Designing an antibody Fv against a DUF3467 protein

An arginine stands out on a loop of the target, the DUF3467 domain-containing protein from Sphingomonadaceae, placing a positive charge right beside a leucine. The binder is an antibody Fv. All structures here are predicted, and every effect on binding is a judgment drawn from a model's assessment of the interface, not a measurement.

Target sequence: MSADKPHERFSAQATFYLRNLDPEDLQAEAIAVHYQDPPRPSESGGTTISLRFPALIVAHYVAEGGAVAEKVARILNAHWDDE

Starting Fv: VH: QVQLQESGPGLVKPSETLSLTCTVSGGSLTDRNYAWGWIRQPPGKGLEWIGSIYAVGSADYNPSLKSRVTISVDTSKNQFSLKMNSMTAADTAVYYCARLHPDLLPDGRYYAELYVDYWGQGTLVTVSS VL: QSALTQPPSVSGAPGQRVAISCTGSSANLGAGAGVHWYQQLPRTAPKLLIYGNSNRPSGVPDRFSGSQSGTSASLVITGLQPEDEADYFCQSLDVYNYAVVFGTGTKVTVL

Modelled complex:
Amino acid sequence: MSADKPHERFSAQATFYLRNLDPEDLQAEAIAVHYQDPPRPSESGGTTISLRFPALIVAHYVAEGGAVAEKVARILNAHWDDE
Amino acid sequence: QVQLQESGPGLVKPSETLSLTCTVSGGSLTDRNYAWGWIRQPPGKGLEWIGSIYAVGSADYNPSLKSRVTISVDTSKNQFSLKMNSMTAADTAVYYCARLHPDLLPDGRYYAELYVDYWGQGTLVTVSS
Amino acid sequence: QSALTQPPSVSGAPGQRVAISCTGSSANLGAGAGVHWYQQLPRTAPKLLIYGNSNRPSGVPDRFSGSQSGTSASLVITGLQPEDEADYFCQSLDVYNYAVVFGTGTKVTVL
């Protein structure tokens, strides 16, 4: 993890994940909280980084789904290590 | 061979939104081995990565631009696009679309390298009133 | 803050050797992220020249070679030719920001 910034595991953005799972799904785009693992050591002694994946998709019924996803991401980032 | 062609307006007014499209031929945006991205170059200056999008429809962005940039995909047209809000004169640049090679590890989740193996020809976008 | 540092220019006579340095940080080259190089001829798009520190794509002459150690990398051009006059950019990854980082660029002049 960089000394200047903590790693942000969660972020809100659009995803086409549902369409990739079921091409007949008429949802062309969904708002999601995405997850990205922190960097990890590789077997060659370097560092590998993760792709960013949709983890939590906001249902279309939720008003202001983008704002909800952003707030959820902030809460998860602030508390992920509070176990 | 993969070819990338930028299209969009060459002139944008300050505070307006830039919208560019990249049409891909000779390859598919759904190929999980590649990422697709945008890079810009102000006249007479260096290269700046804007962001990249992956086959899963998820993107990473340059932290300095993230708040005003969106990259999206239209797989039916084999096109990906850039929207950049709140344009200023400092955003005047040649904009390139690109195919990037992440060299994914066998798990399909992690990579250690990301480099550009094909560039579009570039399109000049001027921000002027 | 993660731009890779390159000299603004280097020059050489035809047939000579020139080297272009690329210096990064612990967030990129120091984390073992690979270094890639691009050649940009005047008024054209960049072209991949070297990837993964030292690999040449098909069609790139063997007079171009790359290396990386610690937080630094180098592109070497031997047998300098007039057509090598171009801008050269290094590139790596900032592994903590998940971001592509380019070098500041070097103009190679053939005297």

Numbering runs sequentially along each chain rather than by an antibody scheme. Binder residues are marked heavy or light, and all others are the target's. Each mutant is made from, and compared with, the best design so far, called the template.

1. What does heavy Tyr111Phe do in CDR-H3? The prediction hardly moves, and the template stays. Either residue packs against target Ile49 and Leu51 and makes a backbone hydrogen bond with Ile49, so the tyrosine hydroxyl appears dispensable.

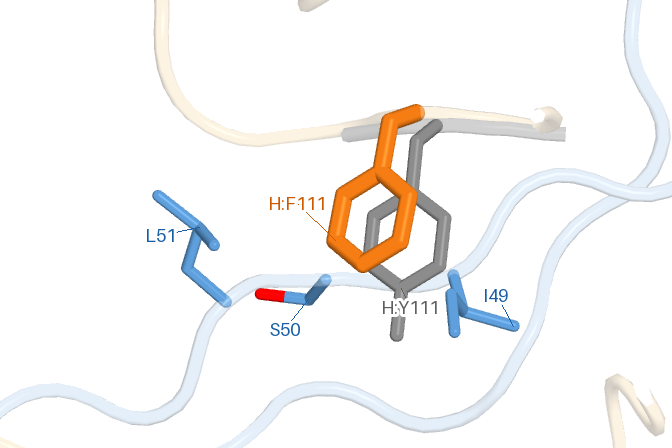
Heavy Tyr111Phe, with the old side chain gray, the new one orange, and target Ile49, Ser50 and Leu51 blue. In every panel, a dashed line is a polar contact in that particular model; the text counts only contacts that most of the models share.

2. How does light Tyr96Val fare in CDR-L3? The model finds it about as likely to bind, and it is not kept. The tyrosine rests against target Ser2 and Pro39, while valine only grazes Lys5, suggesting that those ring contacts contribute little.

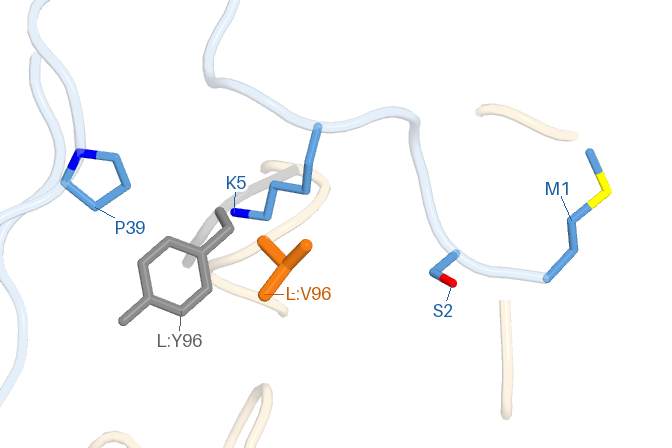
Light Tyr96Val with target Met1, Ser2, Lys5 and Pro39.

3. What follows from heavy Arg109Val in CDR-H3? The predicted effect is neutral, leaving the template unchanged. Valine preserves the backbone hydrogen bond with target Leu51 and the packing against Phe53. Neither requires a positive charge, which may explain the tolerance.

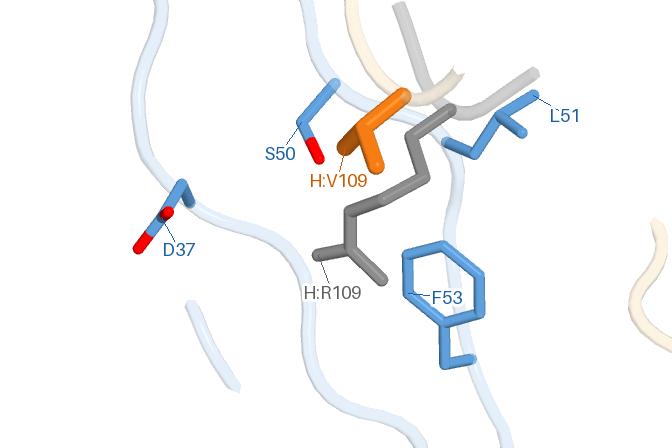
Heavy Arg109Val with target Asp37, Ser50, Leu51 and Phe53.

4. What happens when heavy Pro102Leu and heavy Tyr111Ile come together in CDR-H3? This mutant is more likely to bind, by the model, and becomes the template. Heavy position 102 has no stable target contact before or after. The new isoleucine merely brushes Thr47, where tyrosine held Ile49 and Leu51. Elsewhere, heavy Val56 meets Leu51, and heavy Arg109 hydrogen-bonds to Thr48 instead of Leu51. These contacts do not clearly explain the gain, and neither edit can take sole credit.

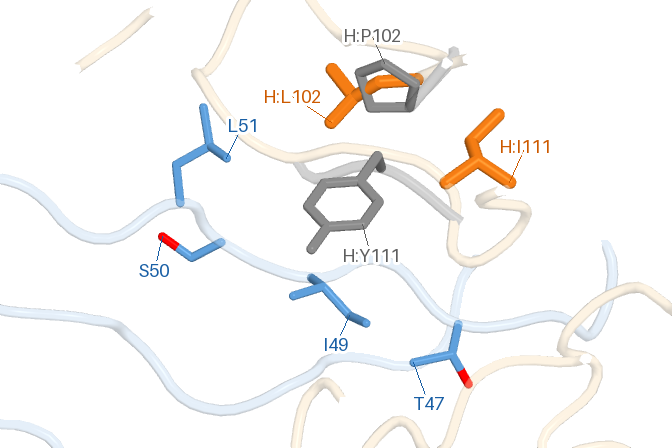
Heavy Tyr111Ile and heavy Pro102Leu with target Thr47, Ile49, Ser50 and Leu51.

5. What about heavy Tyr110Lys in CDR-H3 with light Ala31Lys in CDR-L1? The predicted effect is negative, so both are dropped. Heavy Tyr110 pairs its backbone with target Ile49 and packs against Ile49 and Leu51, whereas lysine only skims that stretch. Light Lys31 retains a backbone bond to Thr47 and adds packing there. Losing a ring beside hydrophobic residues is a plausible cost, though the edits are not separated.

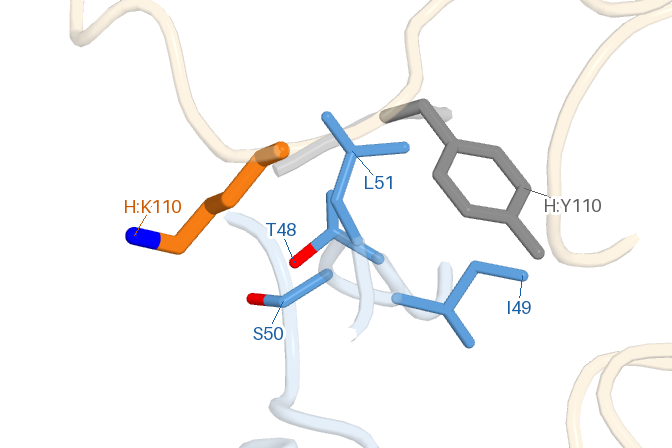
Heavy Tyr110Lys with target Thr48, Ile49, Ser50 and Leu51.

6. How does the model judge heavy Ser58Asn in CDR-H2 with heavy Ala112Ser in CDR-H3? It finds binding less likely, and the template stands. Asparagine keeps the old serine's packing on target Arg52 and its hydrogen bond to that backbone. Heavy Ala112 lies against Thr47 and Ile49 and bonds to the Thr47 backbone, but its more polar replacement scarcely reaches Thr48. Either edit could be responsible.

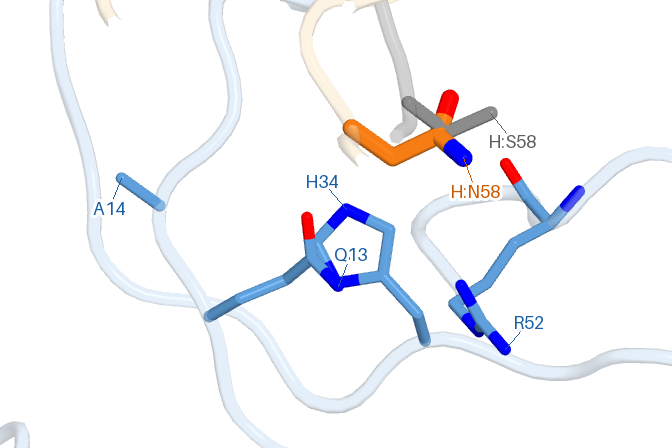
Heavy Ser58Asn with target Gln13, Ala14, His34 and Arg52.

7. And if heavy Ala112Ser is paired with heavy Ala59Leu in CDR-H2? The predicted effect is again negative, and neither is kept. Leucine retains the backbone bond to target Gln13, adds one to Arg52 and packs against Ala14. Heavy Ser112 once more loses alanine's hold on Thr47 and Ile49. That casts suspicion on the serine without isolating it.

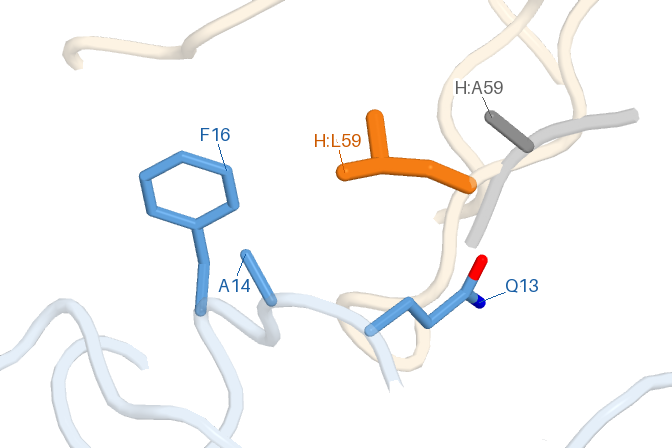
Heavy Ala59Leu with target Gln13, Ala14 and Phe16.

8. What does light Gly32Ser change in CDR-L1? The modelled likelihood of binding stays about level, so the template is retained. Glycine lightly touches target Gly45 and Gly46, and serine just brushes Gly46. The added hydroxyl seems to find no partner in this pose.

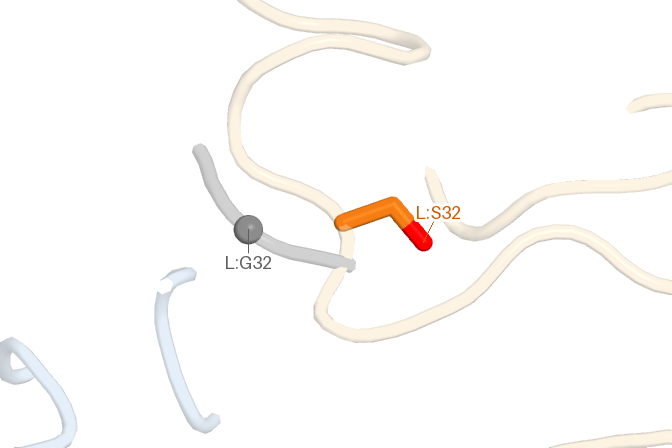
Light Gly32Ser, with the old binder laid onto the new pose and no target residue close enough to draw.

9. What comes of heavy Ser58Arg in CDR-H2? By the model, the mutant is far less likely to bind, and it is discarded. Serine sits against target Arg52 and hydrogen-bonds to its backbone. With arginine, the model cannot place the complex reliably, so new contacts cannot be read. Crowding and repulsion from Arg52 are reasonable guesses.

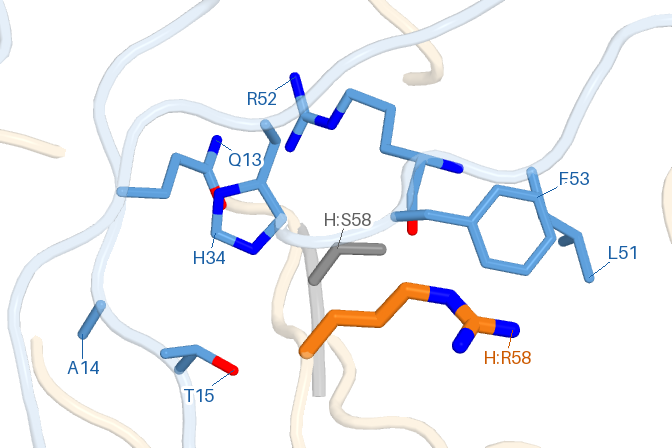
Heavy Ser58Arg with target residues including Gln13, His34 and Arg52.

10. How does heavy Ser58Asn behave alone? Its predicted effect is negative, and serine stays. The contacts with target Arg52 survive, but heavy Val56 loses Leu51, light Leu93 loses Ile49 and light Tyr96 loses Met1. This edit could therefore account for the sixth mutant's decline. With asparagine and arginine both disfavored, the position probably needs a small side chain.

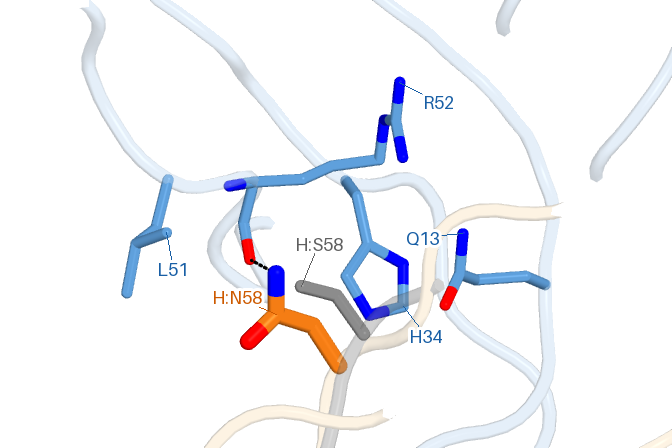
Heavy Ser58Asn with target Gln13, His34, Leu51 and Arg52.

11. What results from light Gly32Ser together with light Tyr98Glu in CDR-L3? The predicted effect is positive, and both enter the template. Light Tyr98 contacts target His7, Gln36, Pro39 and Ile49. Glutamate keeps Ile49, hydrogen-bonds to Gln36 and forms a salt bridge with Arg52. Light Ser32 now bonds to the Thr47 backbone. Since the serine alone is neutral, the charge pairing is the likelier cause, although the edits may cooperate.

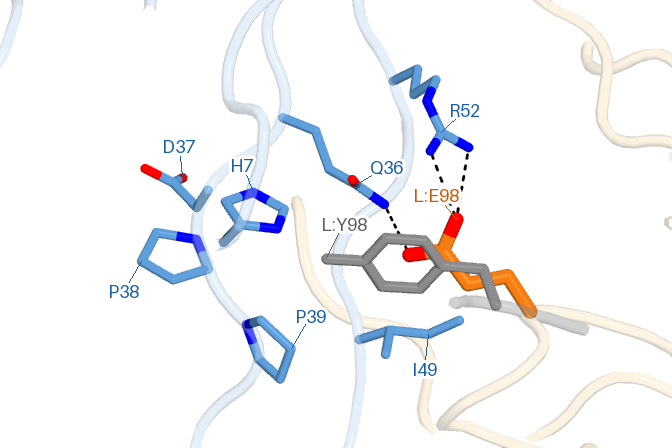
Light Tyr98Glu with target residues including His7, Gln36, Ile49 and Arg52.

12. Where do heavy Ile111Thr and light Glu98Trp lead? Binding becomes much less likely in the model, and the template holds. In the template, heavy Ile111 now makes backbone bonds to target Thr48 and Ile49 and packs against Leu51, while threonine only grazes Thr47 and Ile49. Tryptophan keeps Ile49 but gives up the Gln36 bond and the Arg52 salt bridge. Lost hydrophobic packing and lost charge pairing may both contribute.

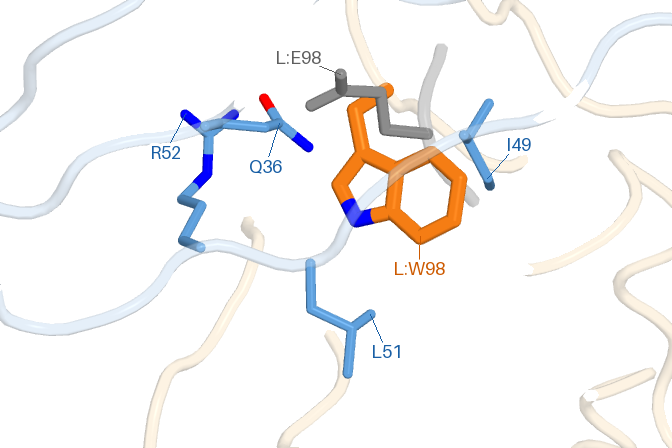
Light Glu98Trp with target Gln36, Ile49, Leu51 and Arg52.

13. What is the effect of heavy Tyr110Leu in CDR-H3? It is predicted to be negative, so tyrosine remains. Here tyrosine spans target Asp37, Arg40, Thr48, Ile49 and Ser50 and hydrogen-bonds to the Pro38 backbone. Leucine retains only Arg40, Thr48 and Ser50. A broad ring with a polar tip seems to suit this partly polar surface, consistent with the earlier lysine mutant.

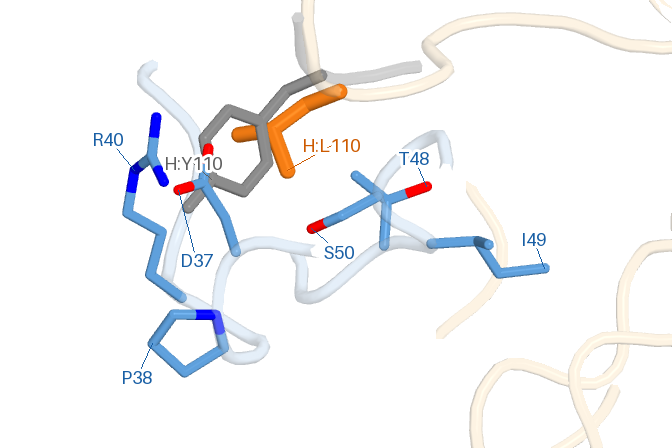
Heavy Tyr110Leu with target Asp37, Pro38, Arg40, Thr48, Ile49 and Ser50.

14. How does heavy Val56Phe play out in CDR-H2? The model rates this mutant more likely to bind, making it the template. Valine packs only against target Phe53, whereas phenylalanine reaches Leu51, Arg52, Phe53 and Pro54. Nearby, heavy Ser58 leaves Arg52 to hydrogen-bond with Thr15 and His34. The larger ring probably covers this mostly hydrophobic patch more fully.

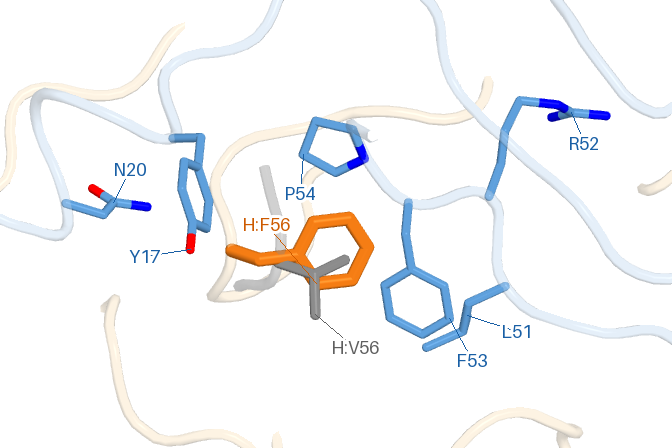
Heavy Val56Phe with target Tyr17, Asn20, Leu51, Arg52, Phe53 and Pro54.

15. What do heavy Leu105Asp in CDR-H3 and light Leu93Gln in CDR-L3 do together? They make binding less likely, by the model, and are not adopted. Aspartate turns a glancing contact with target Arg40 and Thr48 into a salt bridge with Arg40. Glutamine, however, loses leucine's packing against Ile49, and light Ser32 loses a hydrogen bond to Thr47. Placing a polar group beside Ile49 may outweigh the new charge pair, but neither edit is tested alone.

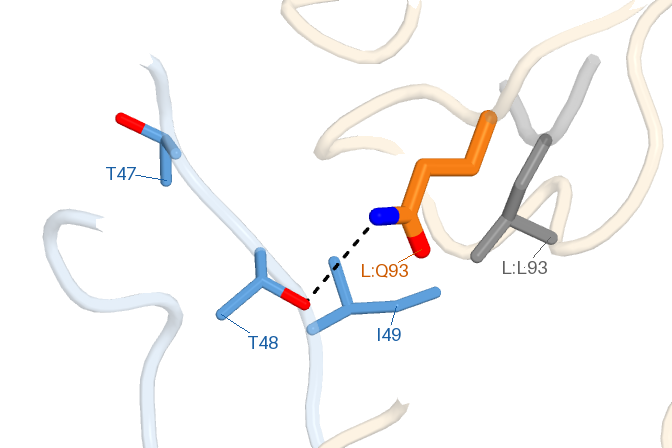
Light Leu93Gln with target Thr47, Thr48 and Ile49.

The best design is the fourteenth mutant, carrying heavy Val56Phe, Pro102Leu and Tyr111Ile with light Gly32Ser and Tyr98Glu. The model finds it far more likely to bind than the start and is confident in its interface.

Final Fv: VH: QVQLQESGPGLVKPSETLSLTCTVSGGSLTDRNYAWGWIRQPPGKGLEWIGSIYAFGSADYNPSLKSRVTISVDTSKNQFSLKMNSMTAADTAVYYCARLHLDLLPDGRYIAELYVDYWGQGTLVTVSS VL: QSALTQPPSVSGAPGQRVAISCTGSSANLGASAGVHWYQQLPRTAPKLLIYGNSNRPSGVPDRFSGSQSGTSASLVITGLQPEDEADYFCQSLDVYNEAVVFGTGTKVTVL

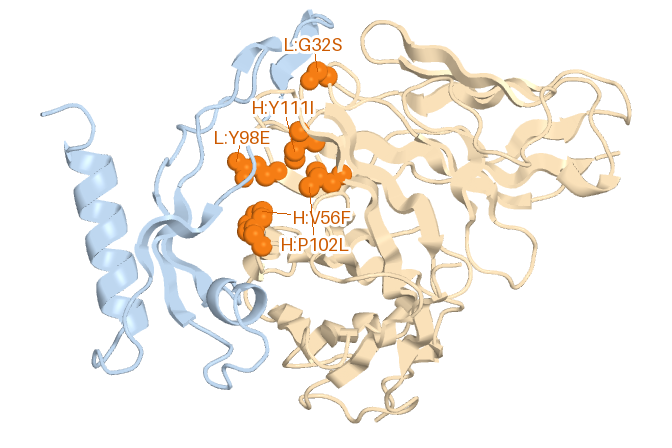
The whole final complex, with the target pale blue, the binder pale orange and side chains that differ from the start as orange spheres.

What, then, does this target want from a binder? The predictions favor backbone hydrogen bonds along target Thr47 to Leu51, supplied by light Ser32, heavy Ile111 and heavy Arg109. Hydrophobic side chains surround that stretch, with light Leu93 and light Val95 on Ile49, and heavy Tyr54, Leu104 and Ile111 on target Leu51. The model prefers phenylalanine at heavy 56, tyrosine at heavy 110 and a small serine at heavy 58. It also appears to favor an acid at light 98, joining heavy Asp60 in pairing with target Arg52.

Early templates tolerate valine at light 96 or heavy 109, and phenylalanine at heavy 111. The predictions argue against enlarging heavy 58, especially with a positive charge, and against removing the ring at heavy 110. Less certainly, because the evidence comes from paired edits, they disfavor losing the acid at light 98 or placing polar side chains at heavy 111, heavy 112 or light 93.